Interviewer: Which surface of the target does this binder cover?

Designer: The target is a dihydroneopterin aldolase/epimerase domain-containing protein from Alphaproteobacteria. The surface takes in its C-terminal helix and nearby loops and short helices, where charged side chains lie among alanines and tyrosines. All the structures and outcomes here are computed predictions, with no assay behind them.

Interviewer: The target's sequence is: MKSTIELCNLELDLDVGTYANGDVVPDRHVLDLTLSIDPSLVLIAEDEMERVFDYDPLIERITALAEERHYETQERFLTLILDVCADYAEIKQIALFLRKGPVSNSSGTLGIRLALNEDDLARHRARSYK

The starting minibinder, 75 residues long, is: SAEDLLAKIYLNQDDPEKFIALAREFYEEYAPKDAKAAEFLRFIIEFFFRRAEIFGIEVSAEQRKELEDLLKKLQ

Predicted structure:
């Protein structure tokens, strides 16, 4: 049995990249976040908030992280989002899709997709050791 | 390697018997002579207890004592 929390189309006030005059500068940054969780956090016996994953603090931390400073790359910000997600014991697997637009000729979107299975996330958590 | 063993520890958090065995292996191999390894192992044991509470993983009194004794050694 599989269960996920899906945060779709989260718009972020993200200051990323350095642009020359005449460049198309993205004005929209959007995040999709898919978090694999244990089905016991979905199939709950009682209607109680304590029985489910409280994702509000996670969203607040991501939003704050986006607004905190300038980033040169979407990759660096995505890495920090992953670090935040790794703090939550409830999360077994993570998929991230961060994208910006418009790009090139004032249209289109450009994004980075990253997916970590359980082994990948365990290795990421272990890398905090030196 | 230390990272490989730590990854195994994270992967076995749902099985207290396996988790404890791996945590002891990491302690014996790395923690007594490396303060950073000891600090990280303490974090992982605390992460295990939070996870066990969240998912209702049953940790026996003996298993809890084993981990608490290990935490004392890590101070």
């Amino acid at each position: 049995m599989k269960s996920t929390i899906e945060l779709c189309n989260l718009e972020l006030d993200l200051d990323v990249g350095t642009y020359a005059n005449g460049d198309v500068v993205p004005d929209r940054h959007v995040l999709d976040l898919t978090l694999s969780i244990d089905p016991s956090l979905v199939l709950i016996a009682e209607d109680e908030m304590e029985r489910v994953f409280d994702y509000d603090p996670l969203i607040e931390r991501i939003t704050a992280l986006a607004e905190e400073r300038h980033y040169e790359t979407q990759e660096r910000f995505l890495t920090l989002i992953l670090d935040v997600c790794a703090d939550y014991a409830e999360i077994k697997q993570i998929a991230l899709f961060l994208r910006k637009g418009p790009v090139s000729n004032s249209s289109g979107t450009l994004g980075i997709r990253l997916a970590l299975n359980e082994d990948d996330l365990a290795r990421h958590r272990a890398r905090s050791y030196k | 390697s230390a990272e490989d063993l730590l990854a195994k520890i994270y992967l076995n958090q749902d099985d207290p018997e396996k988790f404890i065995a791996l945590a002891r292996e990491f302690y014996e191999e790395y923690a007594p002579k490396d303060a950073k390894a000891a600090e990280f192992l303490r974090f992982i044991i605390e992460f295990f207890f939070r996870r066990a509470e969240i998912f209702g993983i049953e940790v026996s009194a003996e298993q809890r004592k084993e981990l608490e004794d290990l935490l004392k050694k890590l101070q």

Swaps are always in the binder, and the start is our first running best. Is p.Asp14Ser/p.Lys36Glu affinity-enhancing, affinity-reducing or neutral?

Designer: Affinity-reducing, by prediction. The binder loses a negative charge in a loop and reverses a positive one in helix 3. Neither version docks reliably, so contacts cannot explain the result.

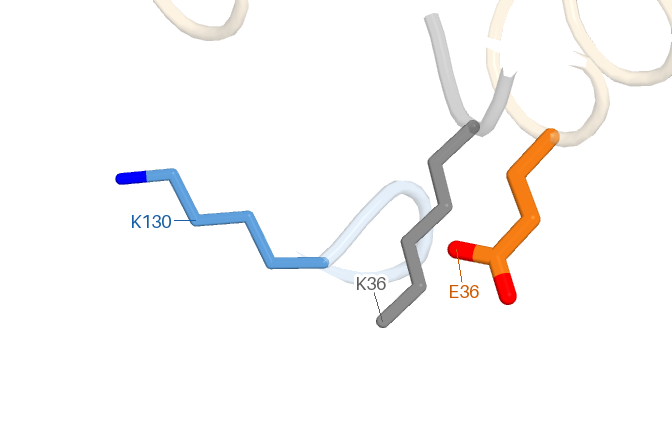
The p.Lys36Glu swap near target Lys130, with the old side chain gray, the new one orange and the target's residue blue. Throughout, dashed lines are the polar contacts of just the one model drawn; only those that persist from model to model count as bonds in the text.

Interviewer: Imagine the start with only p.Ala7Ser/p.Lys36Ile. How does its affinity compare?

Designer: Predicted affinity is lower. Binder helix 1 gains a hydroxyl and helix 3 trades a charge for a branched hydrocarbon, again with no dependable placement to interpret.

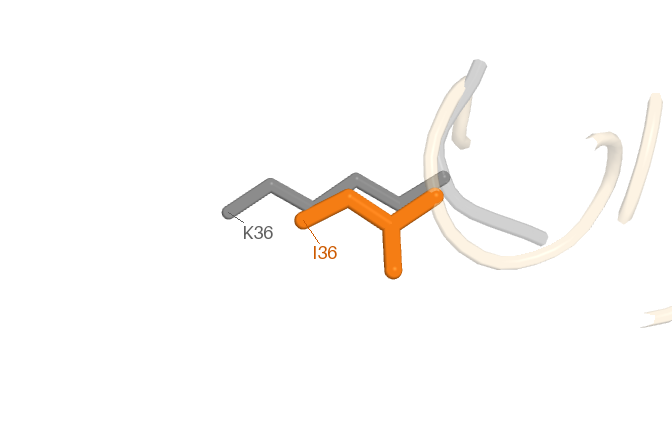
The p.Lys36Ile swap, with the old binder laid onto the new pose.

Interviewer: Where does p.Glu3Asn/p.Phe47Tyr stand?

Designer: Behind the start in predicted binding. An acid in binder helix 1 becomes an amide, and a ring in helix 3 gains a hydroxyl. How either meets the target is uncertain.

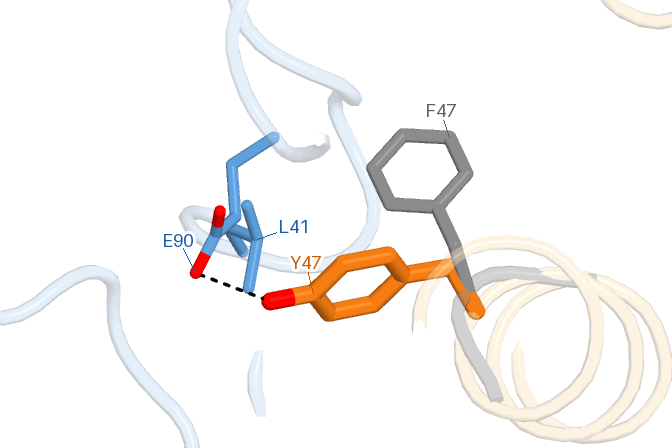
The p.Phe47Tyr swap near target Leu41 and Glu90, with the old binder laid onto the new pose.

Interviewer: Does predicted binding survive p.Tyr10Phe/p.Phe47His intact?

Designer: Yes, it is computed to be about the same. Binder position 10 loses its hydroxyl and 47 takes a smaller, polar ring. With docking still unsettled, this says little about either position, and the start stays.

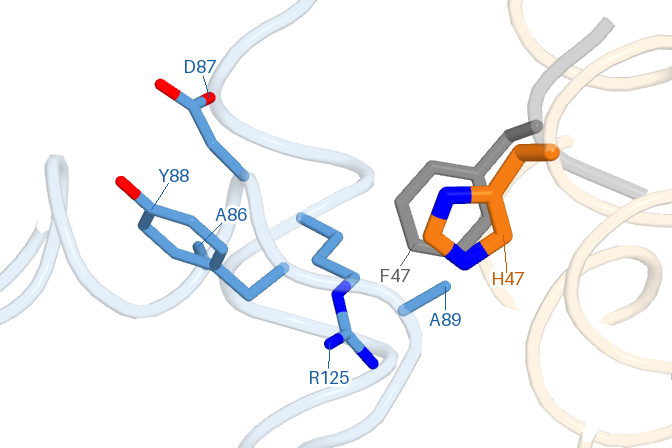
The p.Phe47His swap near target Asp87, Tyr88, Ala89 and Arg125.

Interviewer: Where does p.Phe43His/p.Phe55Val land?

Designer: Far above the start in predicted binding, and it becomes the running best. With these helix 3 swaps, the binder takes a definite position: its Val55 rests against target Asp38, while its His43 makes no lasting contact. Shedding bulky hydrophobic rings may let the helix settle, but neither swap can be credited alone.

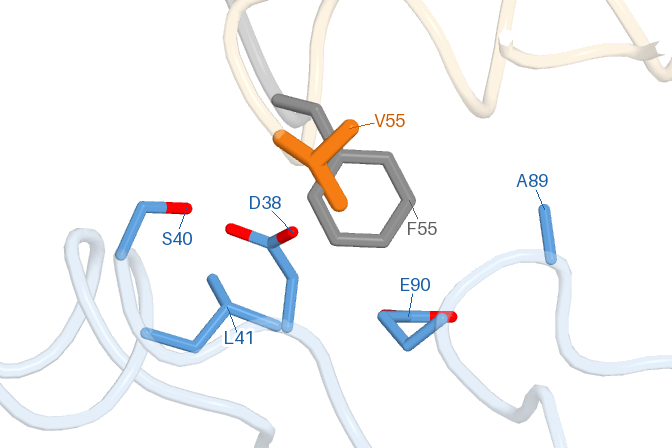
The p.Phe55Val swap near target Asp38, Ser40 and Leu41.

Interviewer: How would you classify p.Lys36Glu/p.Arg51His on that background?

Designer: Strongly affinity-reducing, as modelled. Binder Lys36 lies against target Tyr129, whereas glutamate only grazes it and its neighbour Lys130. Binder His51 keeps arginine's hydrogen bond to the target's Ala89 backbone and removes a positive charge near target Lys92. Any relief seems outweighed, perhaps by the loss of lysine's long chain against the ring.

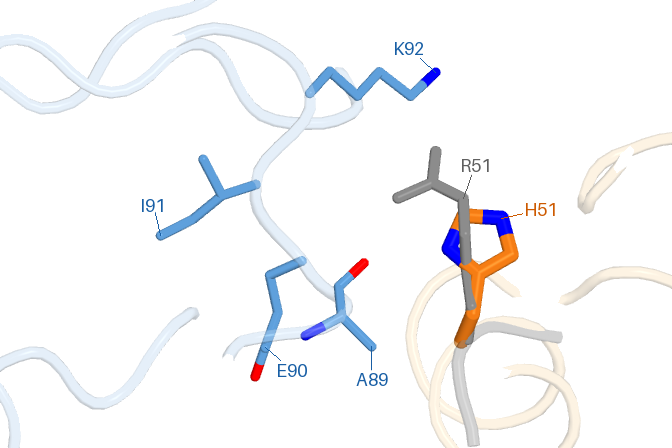
The p.Arg51His swap near target Ala89, Glu90 and Lys92.

Interviewer: Suppose the running best carries p.Ala7Val/p.Phe19Val. What happens to affinity?

Designer: It is predicted to fall. Binder Val7 reaches target Ala122 as well as Arg123, and other contacts appear, but binder Phe47 leaves target Tyr88. Position 19, in binder helix 2, has no stable target contact either way, so shrinking it might disturb the binder's own packing.

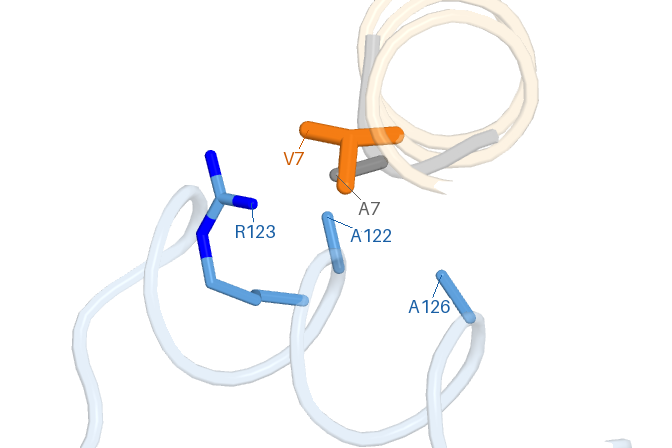
The p.Ala7Val swap near target Ala122, Arg123 and Ala126.

Interviewer: How does p.Tyr10Trp/p.Lys36Phe stand against the running best?

Designer: Behind it, by prediction. Binder Trp10 keeps tyrosine's contacts with target Ala122 and Arg125 and adds Ala126, but binder Phe36 only brushes target Tyr129. An aromatic ring apparently does not replace lysine there, though the tryptophan could share the blame.

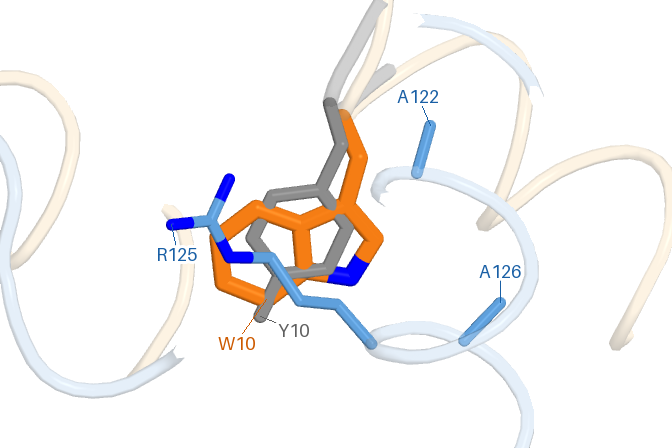
The p.Tyr10Trp swap near target Ala122, Arg125 and Ala126.

Interviewer: Does binding hold up with p.Phe40Tyr/p.Val55Thr?

Designer: No, predicted binding weakens greatly. In binder helix 3, Phe40 covers target Ala126 and Tyr129, and tyrosine retains only the latter. Binder Thr55 still meets target Asp38. Both swaps put hydroxyls on nonpolar side chains, which may be costly where packing excludes water.

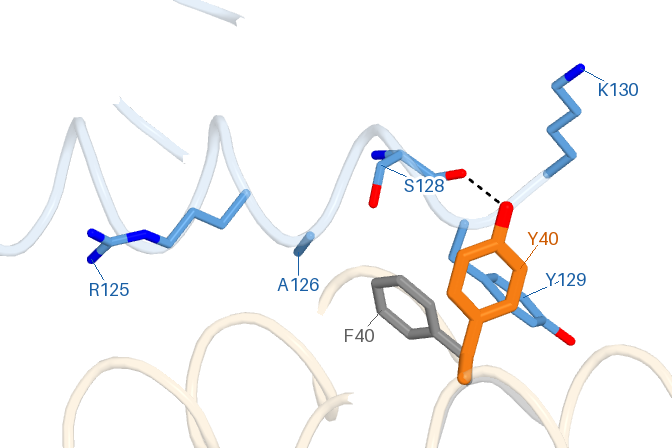
The p.Phe40Tyr swap near target Ala126 and Tyr129.

Interviewer: Where does the p.Phe40His/p.Arg51Asn design land?

Designer: Far below the running best in the predictions. Binder His40 still touches target Ala126 and Tyr129, but is more polar. Binder Asn51 touches target Ala89 without arginine's backbone hydrogen bond, plausibly because it is too short.

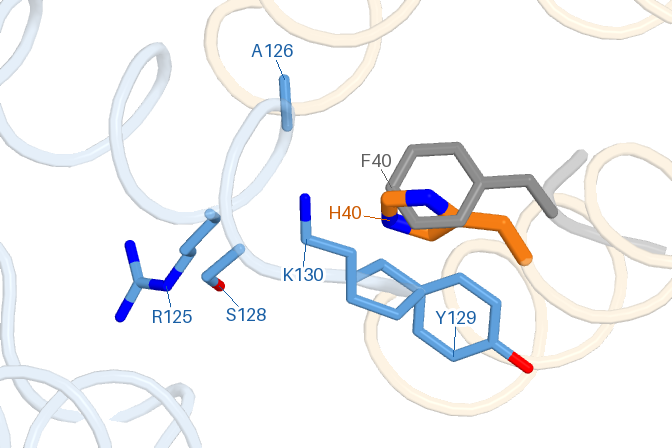
The p.Phe40His swap near target Ala126, Ser128 and Tyr129.

Interviewer: Is p.Phe40Tyr/p.Val55Tyr enhancing, reducing or neutral?

Designer: Strongly reducing for computed affinity. Binder Tyr40 gives up target Ala126 but hydrogen-bonds to the target's Arg125 backbone. Binder Tyr55 stays on target Asp38 and bonds to the target's Glu90 backbone. The new bonds may not repay the cost of fitting larger, more polar groups.

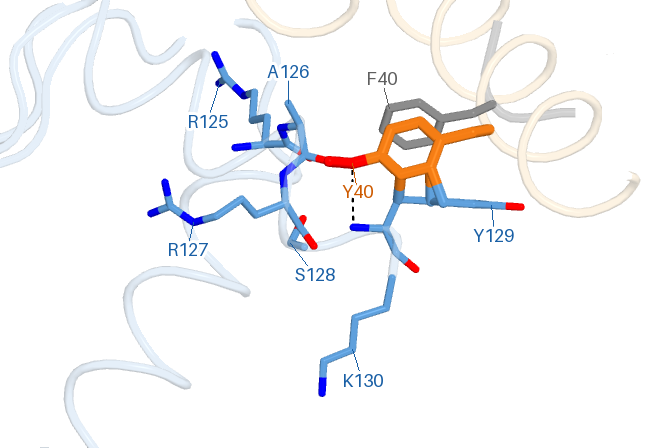
The p.Phe40Tyr swap near target Arg125, Ala126 and Tyr129.

Interviewer: Picture a design differing only by p.Leu6Arg/p.Glu39Ala. How does it compare?

Designer: Its expected affinity is lower. In binder helix 1, Arg6 keeps leucine's contact with target Ala126 and adds a hydrogen bond to that backbone. The binder's Ala39 backbone bonds to target Tyr129, where glutamate has no regular partner. These gains do not explain the decline.

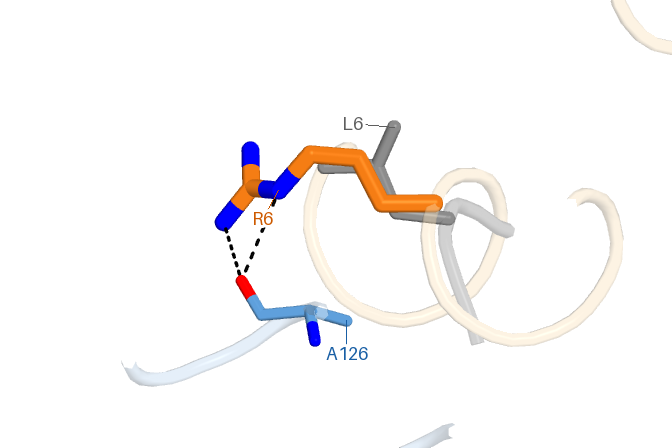
The p.Leu6Arg swap near target Ala126.

Interviewer: Where does p.Glu3Ile/p.Leu11Val stand?

Designer: Far behind in modelled binding. Binder Leu11, in helix 1, sits against target Glu118, Asp119 and Ala122, which the shorter valine scarcely reaches. Binder Ile3 adds target Ala126 to its contact with Arg127, but removes an acid beside that arginine. Both reach and charge may matter.

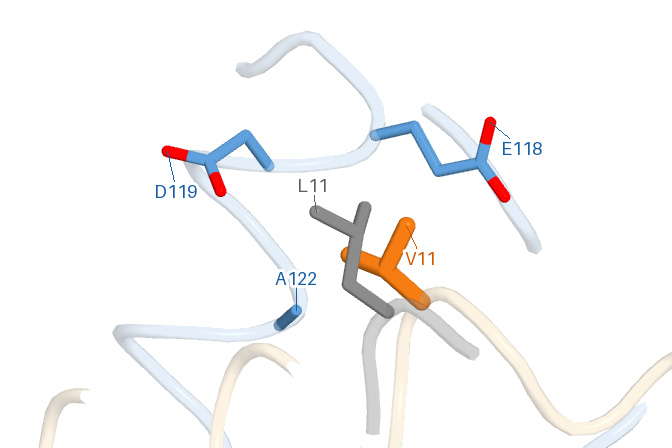
The p.Leu11Val swap near target Glu118, Asp119 and Ala122.

Interviewer: Does binding come through p.Lys36Gln/p.Arg50Lys intact?

Designer: No, it is predicted to weaken. Binder Gln36 only skims target Tyr129, and binder Lys50 loses arginine's faint touch on target Asp87. Even these mild substitutions seem to loosen helix 3's hold.

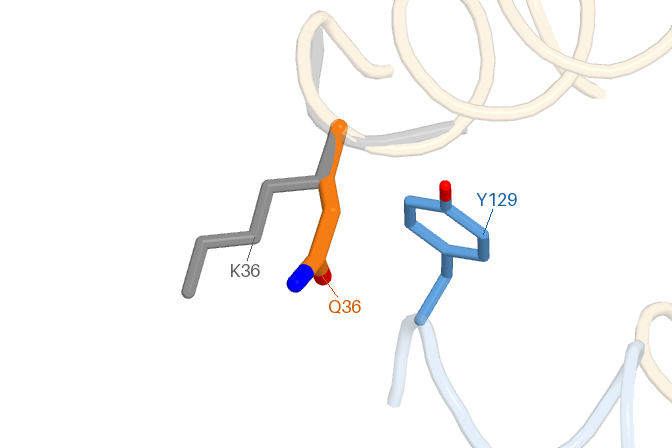
The p.Lys36Gln swap near target Tyr129.

Interviewer: Where does p.Ala38Arg/p.Ile54Ala land?

Designer: Above the running best in predicted binding, so both helix 3 swaps carry forward. Binder position 38 has no persistent target contact before or after. Binder Ala54 keeps target Glu90 and lets go of Leu41. Elsewhere, binder Glu3 gains a salt bridge with target Lys130, and binder Phe47 meets target Asp87. The binder may be settling differently, though which swap causes that is unresolved.

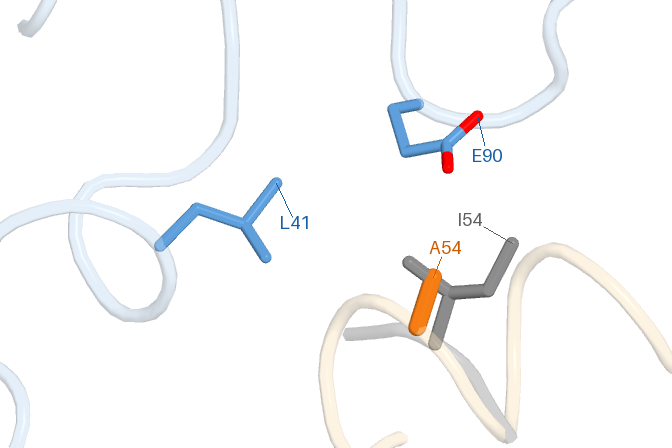
The p.Ile54Ala swap near target Leu41 and Glu90.

Interviewer: How would you classify p.Asp15Asn/p.Gln63Glu?

Designer: About neutral, by prediction, so the running best stays. Neither binder position, 15 in a loop or 63 in helix 4, engages the target steadily in either form. Binder Phe47 loses target Asp87, suggesting that this contact is not decisive.

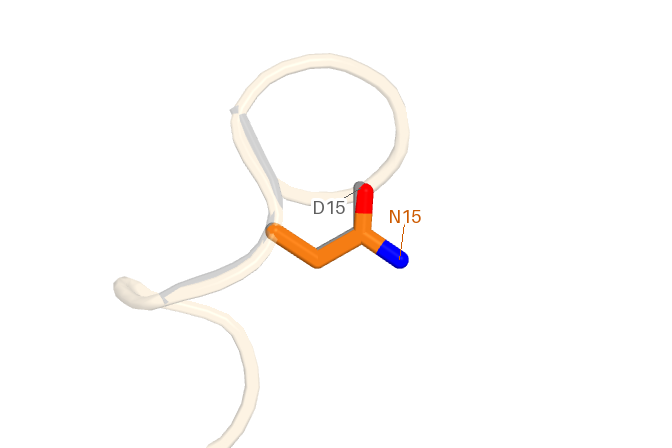
The p.Asp15Asn swap, with no target residue close enough to draw.

Interviewer: Imagine adding p.Phe47Tyr/p.Arg50Gln. How does affinity compare?

Designer: It is computed to be much lower. Binder Phe47 nestles among target Asp87, Tyr88, Ala89 and Arg125; tyrosine hydrogen-bonds to that arginine but loses the first two. Binder Gln50 also drops arginine's hydrogen bond to the target's Asp87 backbone. Either loss could loosen this patch.

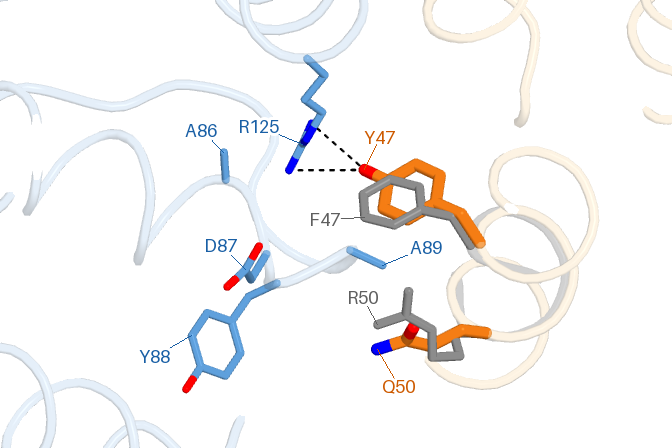
The p.Phe47Tyr/p.Arg50Gln swaps near target Asp87, Tyr88, Ala89 and Arg125.

Interviewer: Where does p.Glu3Arg/p.Ala54Phe stand?

Designer: Far behind in predicted binding, with no reliable docking left. In the running best, binder Glu3 lies by target Arg127 and pairs with Lys130, while binder Ala54 touches target Glu90. Charge repulsion at the first site and crowding at the second are plausible, but only inferred.

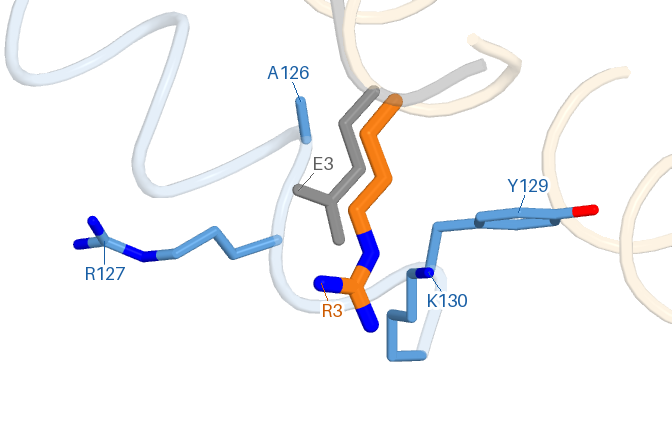
The p.Glu3Arg swap near target Arg127 and Lys130, with the variant laid onto the earlier design's pose.

Interviewer: Does binding survive p.Tyr10Leu/p.Gln13Leu intact?

Designer: No, modelled binding weakens sharply and the placement becomes uncertain. Binder Tyr10 spans target Ala122, Arg125 and Ala126, while Gln13, in a binder loop, just brushes that arginine. Losing the broad ring seems the likelier cause, though the swaps are not separated.

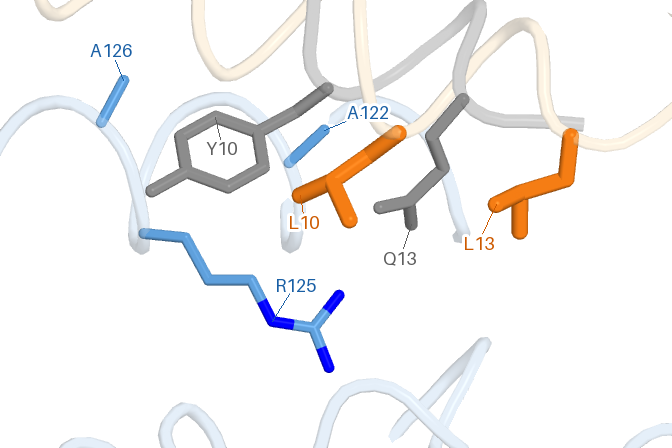
The p.Tyr10Leu/p.Gln13Leu swaps near target Ala122, Arg125 and Ala126.

Interviewer: Which design is best overall?

Designer: The one carrying p.Ala38Arg/p.Phe43His/p.Ile54Ala/p.Phe55Val, predicted to bind far better than the start, with a confidently modelled interface. Its sequence is: SAEDLLAKIYLNQDDPEKFIALAREFYEEYAPKDAKAREFLRHIIEFFFRRAEAVGIEVSAEQRKELEDLLKKLQ

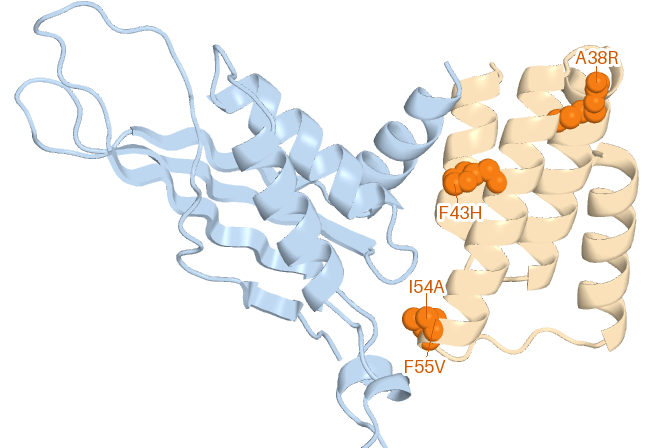
The whole final complex, with the target pale blue, the binder pale orange and side chains that differ from the start as orange spheres.

Interviewer: What does this target want from a binder?

Designer: Because the swaps come in pairs, preferences at single positions are inferences. Along the target's C-terminal helix, the predictions favor an acid at binder position 3, near target Arg127 and Lys130, with the binder's Leu6, small Ala7, aromatic Tyr10 and Leu11 supplying the packing. Around target Tyr129, they favor the binder's long Lys36 and nonpolar Phe40.

Further along binder helix 3, they favor Phe47 against target Tyr88 and its neighbours, and arginines at binder positions 50 and 51 to reach the backbone of target Asp87 and Ala89. Compact side chains suit the helix's end: binder Ala54 by target Glu90, and binder Val55 by target Asp38 and Leu41.

The predictions argue against polar rings at binder position 40, tyrosine at 47, aromatics at 54 or 55, shorter side chains at 10, 11, 50 or 51, and replacing the binder's Glu3 or Lys36. They favor preserving close packing over trading it for an extra hydrogen bond.